The target is a type 11 methyltransferase from Halobacteria, or possibly one domain of it.

Target sequence: MHEIGAPDADFLQADLGSNLPFDADIFDGVVSSLAFHYVREWGRLFRQLRRVLRPGGWMVFSVQHPHADFEEYEDAQNYHERERVSTTWDSFGDEVVVPAYRRPLAAMVTPALNAGFRLEQLVEPTPTEEYRRADPERYEYEATRPNFLCLRFLLPP

Starting minibinder: MKLLVILFVKDEDDKEEVKEEVQSILKEIEEKNDIEAEFVIFDNPGEYELEHLLELFKFQFEK

Structure prediction before any mutation:
Amino acid sequence: MHEIGAPDADFLQADLGSNLPFDADIFDGVVSSLAFHYVREWGRLFRQLRRVLRPGGWMVFSVQHPHADFEEYEDAQNYHERERVSTTWDSFGDEVVVPAYRRPLAAMVTPALNAGFRLEQLVEPTPTEEYRRADPERYEYEATRPNFLCLRFLLPP
Amino acid sequence: MKLLVILFVKDEDDKEEVKEEVQSILKEIEEKNDIEAEFVIFDNPGEYELEHLLELFKFQFEK
């Protein structure tokens, strides 16, 4: 007996590190922004995403750029390894430390290829024009450095 | 077209706001594509950033 999502809700709570609560071949596309770095095992994640996608489907996601991650976290020791790092969030005035996982660029792409995806496009976005108008000095700094990574994968028919 | 949108939600009060914002983005796209979406929330708290999600939708749909 497989579990399906709540019938009356568009909004499900799930652990991305485990099985997704959907049947196979349900979705045409996956969209995820700044979420996957909280998942340790991307191989399992991408196999689950492949399972729920119809053949011919697609997946787009963004993460912090692996070079930016490596330089940002004091916990980072070796670019070539997947490493557990600490992030800090403000929840109701309390500082909360939450684990995340940085990894080299290869560890962001190869597991998706191994799961059967084909990389269609990789983009390293620069800050927007709106950002430049709002903070020109910060823009000049950020525009010459890696910030984010966006990846689009296709699942062949 | 049926989409899976994977999000972080920092706390309970943010869930409906995030859902409405994503639905607004999808409505503009849905007028052309007949889109339905399912949402998945991580168990771990996180920060949701609408601007980054919007840019990612544009990356896919507004080439």

All structures and outcomes here come from computation, so better or worse binding is a prediction, never a measurement.

Versus the starting design, the Leu4Arg, Lys19Arg, Ile41Pro variant is probably a much weaker binder. It cannot be placed reliably on the target. Binder Leu4 had rested against target Phe22, Phe27 and Val30, while Ile41 made backbone hydrogen bonds to target Leu12 and Ala14. Plausibly, arginine brings charge into a greasy site and proline, lacking a backbone NH, disrupts strand pairing.

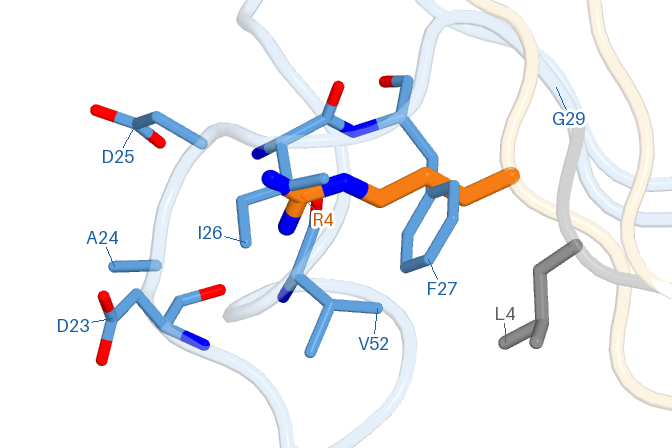
Leu4Arg laid onto the earlier pose near target Phe27 and Val52, with the old side chain gray, the new one orange and target residues blue. Only one of the repeated predictions is pictured each time, with dashes for its possible hydrogen bonds; the text counts only contacts that most of the models share.

Leu3Val with Pro45Ser has essentially no effect on predicted binding. The binder's Val3 keeps target Trp58 but loses Gly29, and its Ser45 keeps target Trp89 but loses Val98. These side contacts seem dispensable here, and the starting design stays.

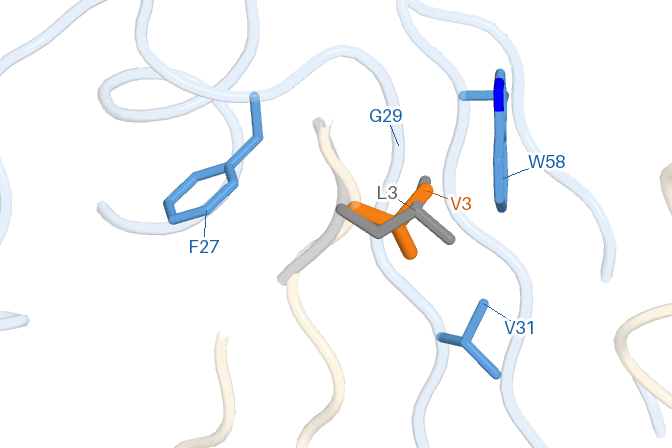
Leu3Val beside target Gly29, Val31 and Trp58.

At a quick look, Phe8Pro with Phe59Trp seems to help predicted binding. In the binder's second helix, Trp59 retains phenylalanine's side-chain contacts with target Gln121, Val123, Cys150, Leu151 and Arg152, and adds Val60. The larger ring may cover this surface more fully, though Pro8 also gains target Leu34 and could share the credit. This becomes the best design so far.

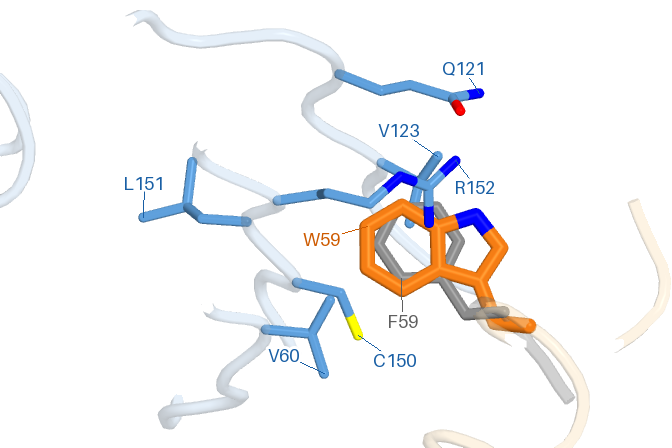
Phe59Trp among target Val60, Gln121, Val123, Cys150, Leu151 and Arg152.

The combination Leu3Val, Phe42Val, Asp43Pro and Asn44Ala, compared with the best design so far, is predicted to enhance affinity. Binder Val42 keeps target Leu16 but releases Val39, Pro43 touches target Gln13 without the former hydrogen bond, and Ala44 meets target Tyr38. Compact residues may suit the end of this strand, although the contacts do not clearly explain the gain. All four substitutions carry forward.

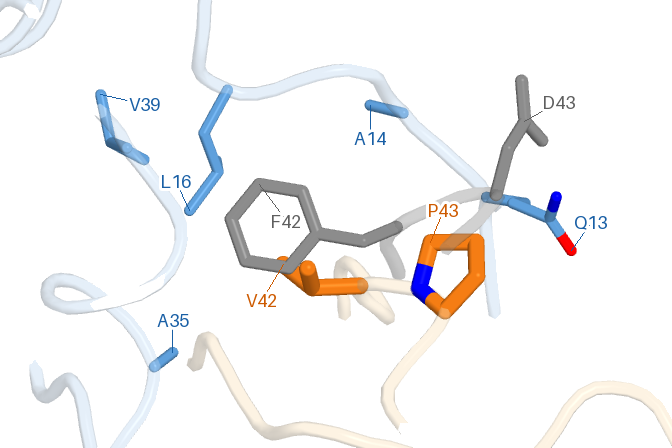
Phe42Val and Asp43Pro near target Gln13, Ala14 and Leu16.

The Leu4Ile, Ile41Tyr, Val42Trp variant is built from that design and is expected to bind far more weakly. Binder Ile4 keeps leucine's contacts, but Tyr41 loses the backbone bonds to target Leu12 and Ala14, while Trp42 spreads across target Leu12, Gln13, Leu16 and Tyr38. Two adjacent large rings may pry the paired strands apart.

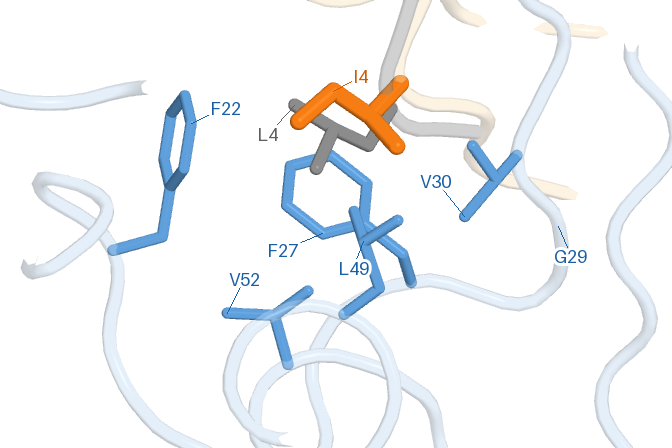
Leu4Ile near target Phe22, Phe27 and Val30.

Versus the best design so far, the Val5Trp, Phe57Lys variant probably binds much more weakly. Binder Trp5 now reaches target Val31, but Lys57 abandons it, as does the neighboring binder Leu56. The added bulk may crowd the helix, and lysine is a poor partner for a nonpolar valine.

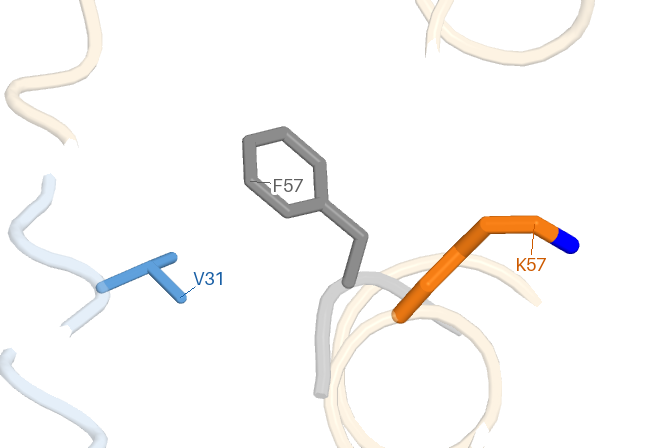
Phe57Lys with target Val31.

Together, Leu4Lys, Ile41Gly, Pro43Glu and Pro45Gly sharply weaken modelled binding. The binder shifts, its Lys4 loses target Val30, and its Gly41 no longer pairs with target Leu12 and Ala14. Charge in a hydrophobic site and a more flexible backbone are both plausible costs, which a new bond from binder Gly45 to target Asp90 does not offset.

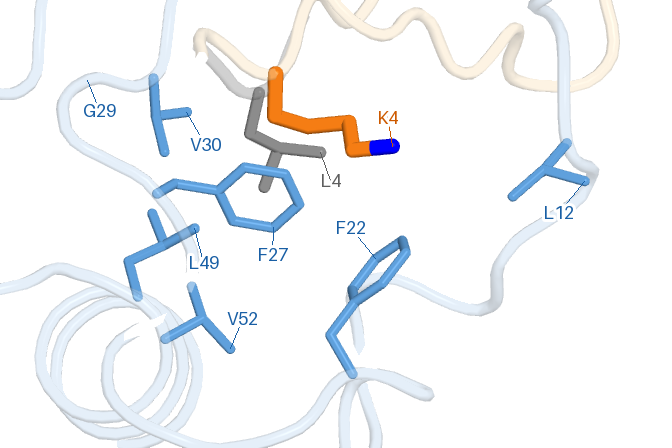
Leu4Lys near target Phe22, Phe27 and Val30.

The set Leu4Trp, Ala37Arg, Val42Met and Trp59Gln seems to hurt predicted binding badly. No dependable binding arrangement emerges, so the new contacts are unknown. Glutamine removes the binder's broad ring from target Val123 and Cys150, a likely cost, but the other substitutions may contribute.

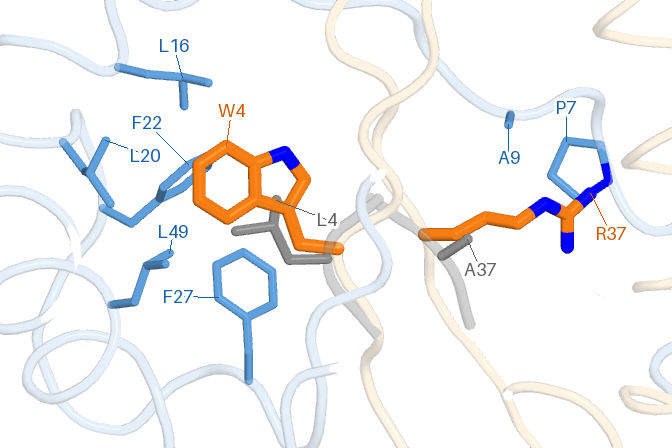
Leu4Trp and Ala37Arg with target Pro7, Ala9, Phe22 and Phe27.

The combination Phe39Asp, Val40Ala and Glu47Asp is predicted to reduce affinity greatly. Binder Phe39 had lain against target Ala9 and Phe11 and bonded to the backbone of Asp10 and Leu12. Aspartate keeps none of this, perhaps because it is charged and favors strands poorly. Binder Ala40 gains target Phe27 and Asp47 gains target Trp89, apparently too little to compensate.

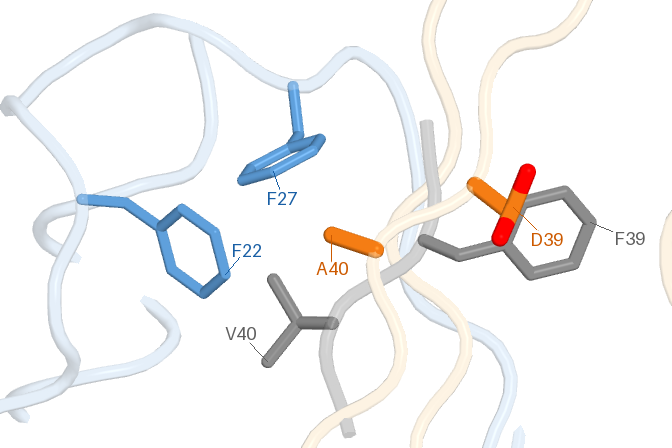
Phe39Asp and Val40Ala near target Phe22 and Phe27, with the old binder laid onto the new pose.

The Ile6Tyr, Leu56Lys variant, built from the best design so far, is the weaker binder in the model. Binder Tyr6 reaches further, to target Val30, Phe36 and Leu49, but loses its backbone bond to Ser33. Binder Lys56 gives up target Val31, Ser33 and Phe61, suggesting that this patch prefers a nonpolar side chain.

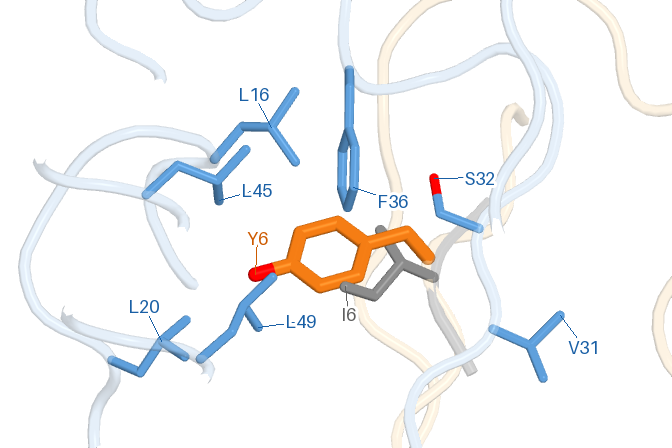
Ile6Tyr among target Leu16, Ser32, Phe36 and Leu49.

Versus the best design so far, the Val18Tyr, Pro45Trp variant is probably far weaker at binding. Binder Tyr18 loses valine's contact with target Phe11, while Trp45 keeps target Trp89 and trades Tyr38 for Val98. Either ring may be too large, though these modest contact changes hardly explain so big a drop.

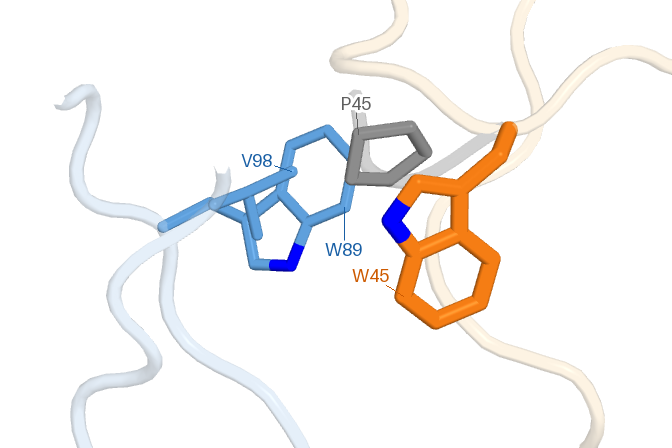
Pro45Trp near target Trp89 and Val98, with the old binder laid onto the new pose.

Leu4Trp with Lys19Ala weakens predicted binding. Binder Trp4 adds target Leu16, Leu20, Leu49 and Val52 to leucine's contacts, yet backbone bonds to target Ser33 and Asp10 disappear elsewhere. Binder Ala19 also drops lysine's contacts with target Ala9 and Phe11. Touching more residues need not make a better design.

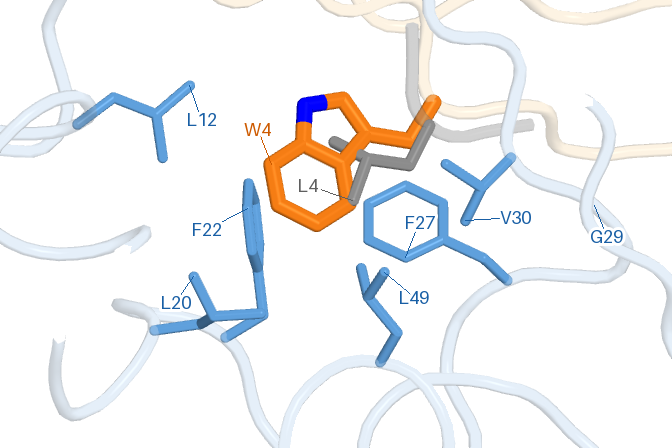
Leu4Trp among target Leu20, Phe22, Phe27, Val30 and Leu49.

At first pass, Glu38Ser with Phe61Tyr seems to hurt modelled binding. Binder Tyr61 still meets target Trp58, but Ser38 no longer reaches target Phe27, and the adjacent Phe39 loses its backbone bond to target Asp10. Glutamate's longer carbon chain may provide useful packing.

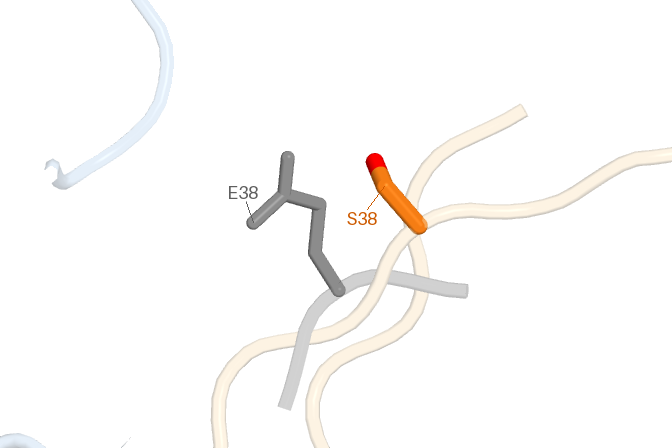
Glu38Ser, with the old binder laid onto the new pose and no target residue close enough to draw.

The combination Val3Glu, Lys15Glu, Glu49Asn and Phe61Tyr is predicted to preserve affinity, and is not kept. Binder Glu3 and Tyr61 both still touch target Trp58, while binder positions 15 and 49 had little or no contact to lose. Tolerance of Tyr61 here points toward Glu38Ser as the previous variant's problem, without proving it.

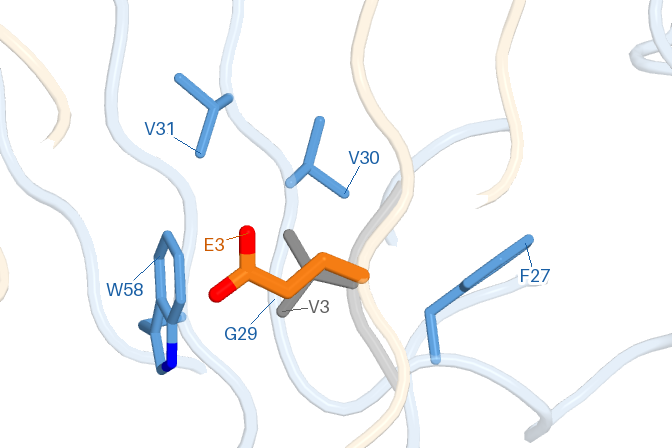
Val3Glu beside target Val31 and Trp58.

The Ile6Leu, Leu53Lys variant, made from the best design so far, is expected to be the weaker binder. Binder Leu6 gains target Phe36 but loses the backbone bond to Ser33, and Lys53 hydrogen-bonds to that serine instead of packing against it. The binder shifts, and its Lys19 and Ile41 leave target Phe11. Isoleucine's strong preference for strands may matter at position 6.

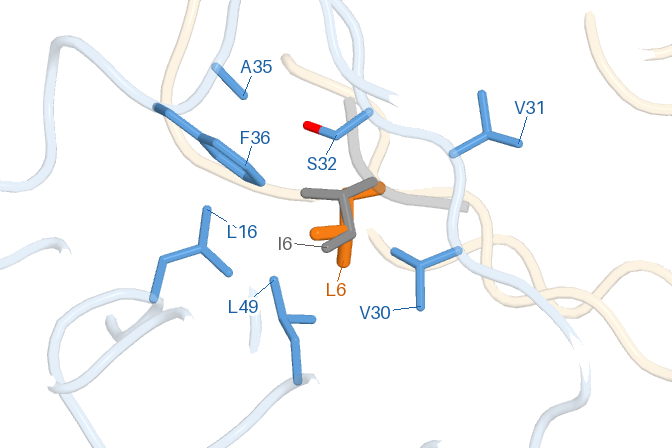
Ile6Leu near target Leu16, Ser32 and Phe36.

Versus the best design so far, the Leu7Ala, Leu56Phe variant is probably a much weaker binder. Binder Ala7 loses only a glancing contact, and Phe56 trades target Ser33 for Val60. Hydrogen bonds from binder Ile6 to target Ser33 and from binder His52 to target Ser62 vanish. The ring may fit poorly, or alanine may undermine the binder's own core.

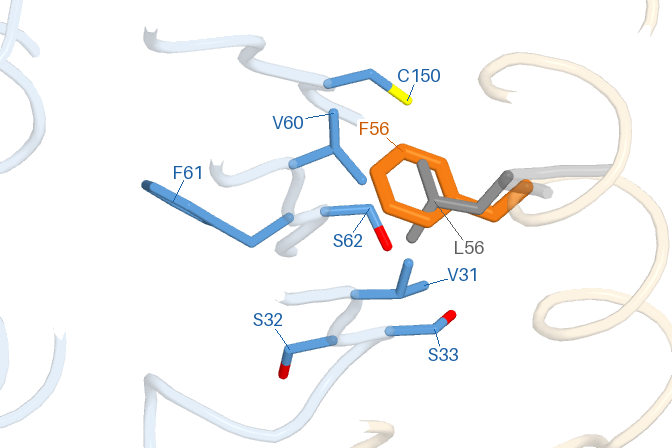
Leu56Phe among target Val31, Val60, Phe61, Ser62 and Cys150.

Together, Ile6Tyr, Gln60Tyr and Lys63Tyr weaken computed binding. Binder Tyr6 again gains hydrophobic neighbors but loses its bond to target Ser33. Binder Tyr60 switches its hydrogen bond from target Arg152 to Trp58, and Tyr63 removes a positive charge near that arginine. Tyr6 is a suspect, since both variants containing it fare worse.

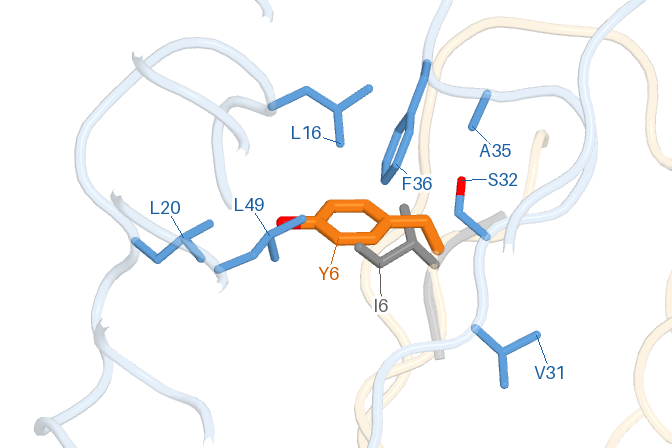
Ile6Tyr near target Leu16, Ser32, Phe36 and Leu49.

The set Ile41Phe, Pro45Ser, Gly46Ile and Gln60Ala seems neutral for predicted binding. Binder Phe41 loses isoleucine's contacts, but Ser45 hydrogen-bonds to target Tyr38 and Thr87, and Ile46 meets target Leu34 and bonds to Tyr38. Binder Ala60 still touches target Trp58 and Val60. Gains in the loop may cancel losses in the strand, and the best design so far stands.

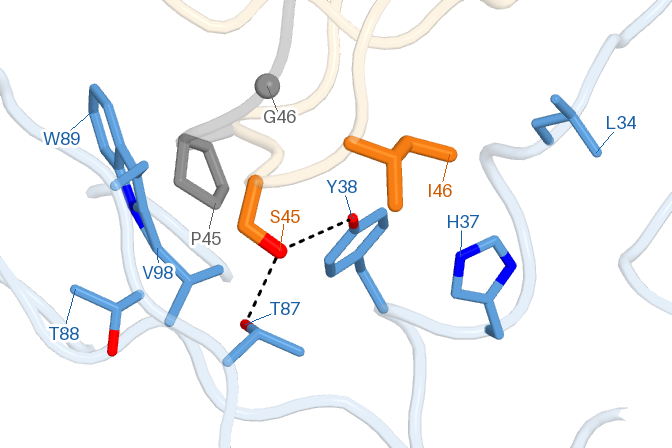
Pro45Ser and Gly46Ile near target Leu34, Tyr38, Thr87 and Trp89.

The combination Val18Ile, Pro45Ser and Leu53Val, compared with the best design so far, is predicted to enhance affinity. Binder Ile18 keeps target Phe11, and Val53 keeps target Ser33. Where proline only packed, binder Ser45 hydrogen-bonds to target Tyr38, Thr87 and Val98, with Ile41's strand pairing intact this time. That network may help, although no variant isolates it. All three substitutions are kept.

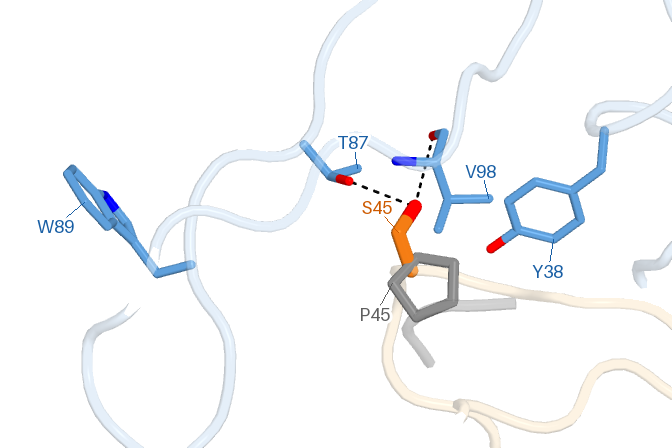
Pro45Ser with target Tyr38, Thr87, Trp89 and Val98.

This is the best design overall, with a confidently modelled interface and much stronger predicted binding than the start. It carries Leu3Val, Phe8Pro, Val18Ile, Phe42Val, Asp43Pro, Asn44Ala, Pro45Ser, Leu53Val and Phe59Trp.

Final minibinder: MKVLVILPVKDEDDKEEIKEEVQSILKEIEEKNDIEAEFVIVPASGEYELEHVLELFKWQFEK

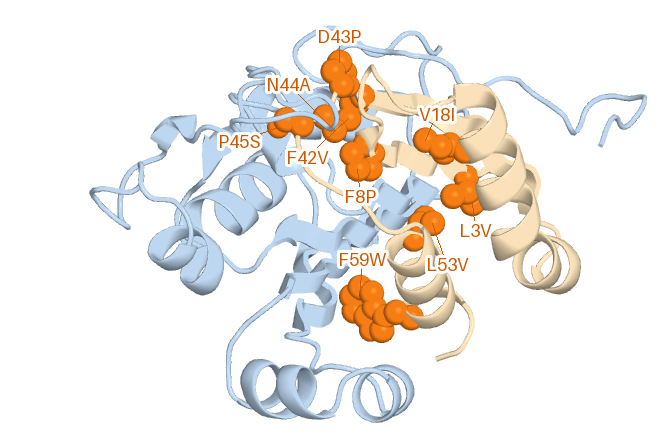
The final complex, with the target pale blue, the binder pale orange and side chains that differ from the start as orange spheres.

The predictions favor a binder that pairs backbones with two stretches of the target: binder residues 2, 4 and 6 with target Asp28 to Ser33, and binder residues 39 and 41 with target Leu12 and Ala14. These strands do best with leucine at 4 against target Phe22, Phe27 and Val30, isoleucine at 6 against target Leu16, and Phe39 and Ile41 over target Phe11. In the binder's second helix, the favored residues are Leu56 and Phe57 on target Val31 and a broad Trp59 across target Val123 and Cys150. Compact residues suit binder positions 42 to 44, followed by a serine that can bond to target Tyr38 and Thr87.

Because substitutions came in groups, individual preferences remain inferences. Still, the predictions argue against charges at binder positions 4, 39, 56 and 57, large rings at 4, 6 and 56, and proline or glycine at 41. Above all, they disfavor extra side-chain contact gained at the expense of backbone pairing.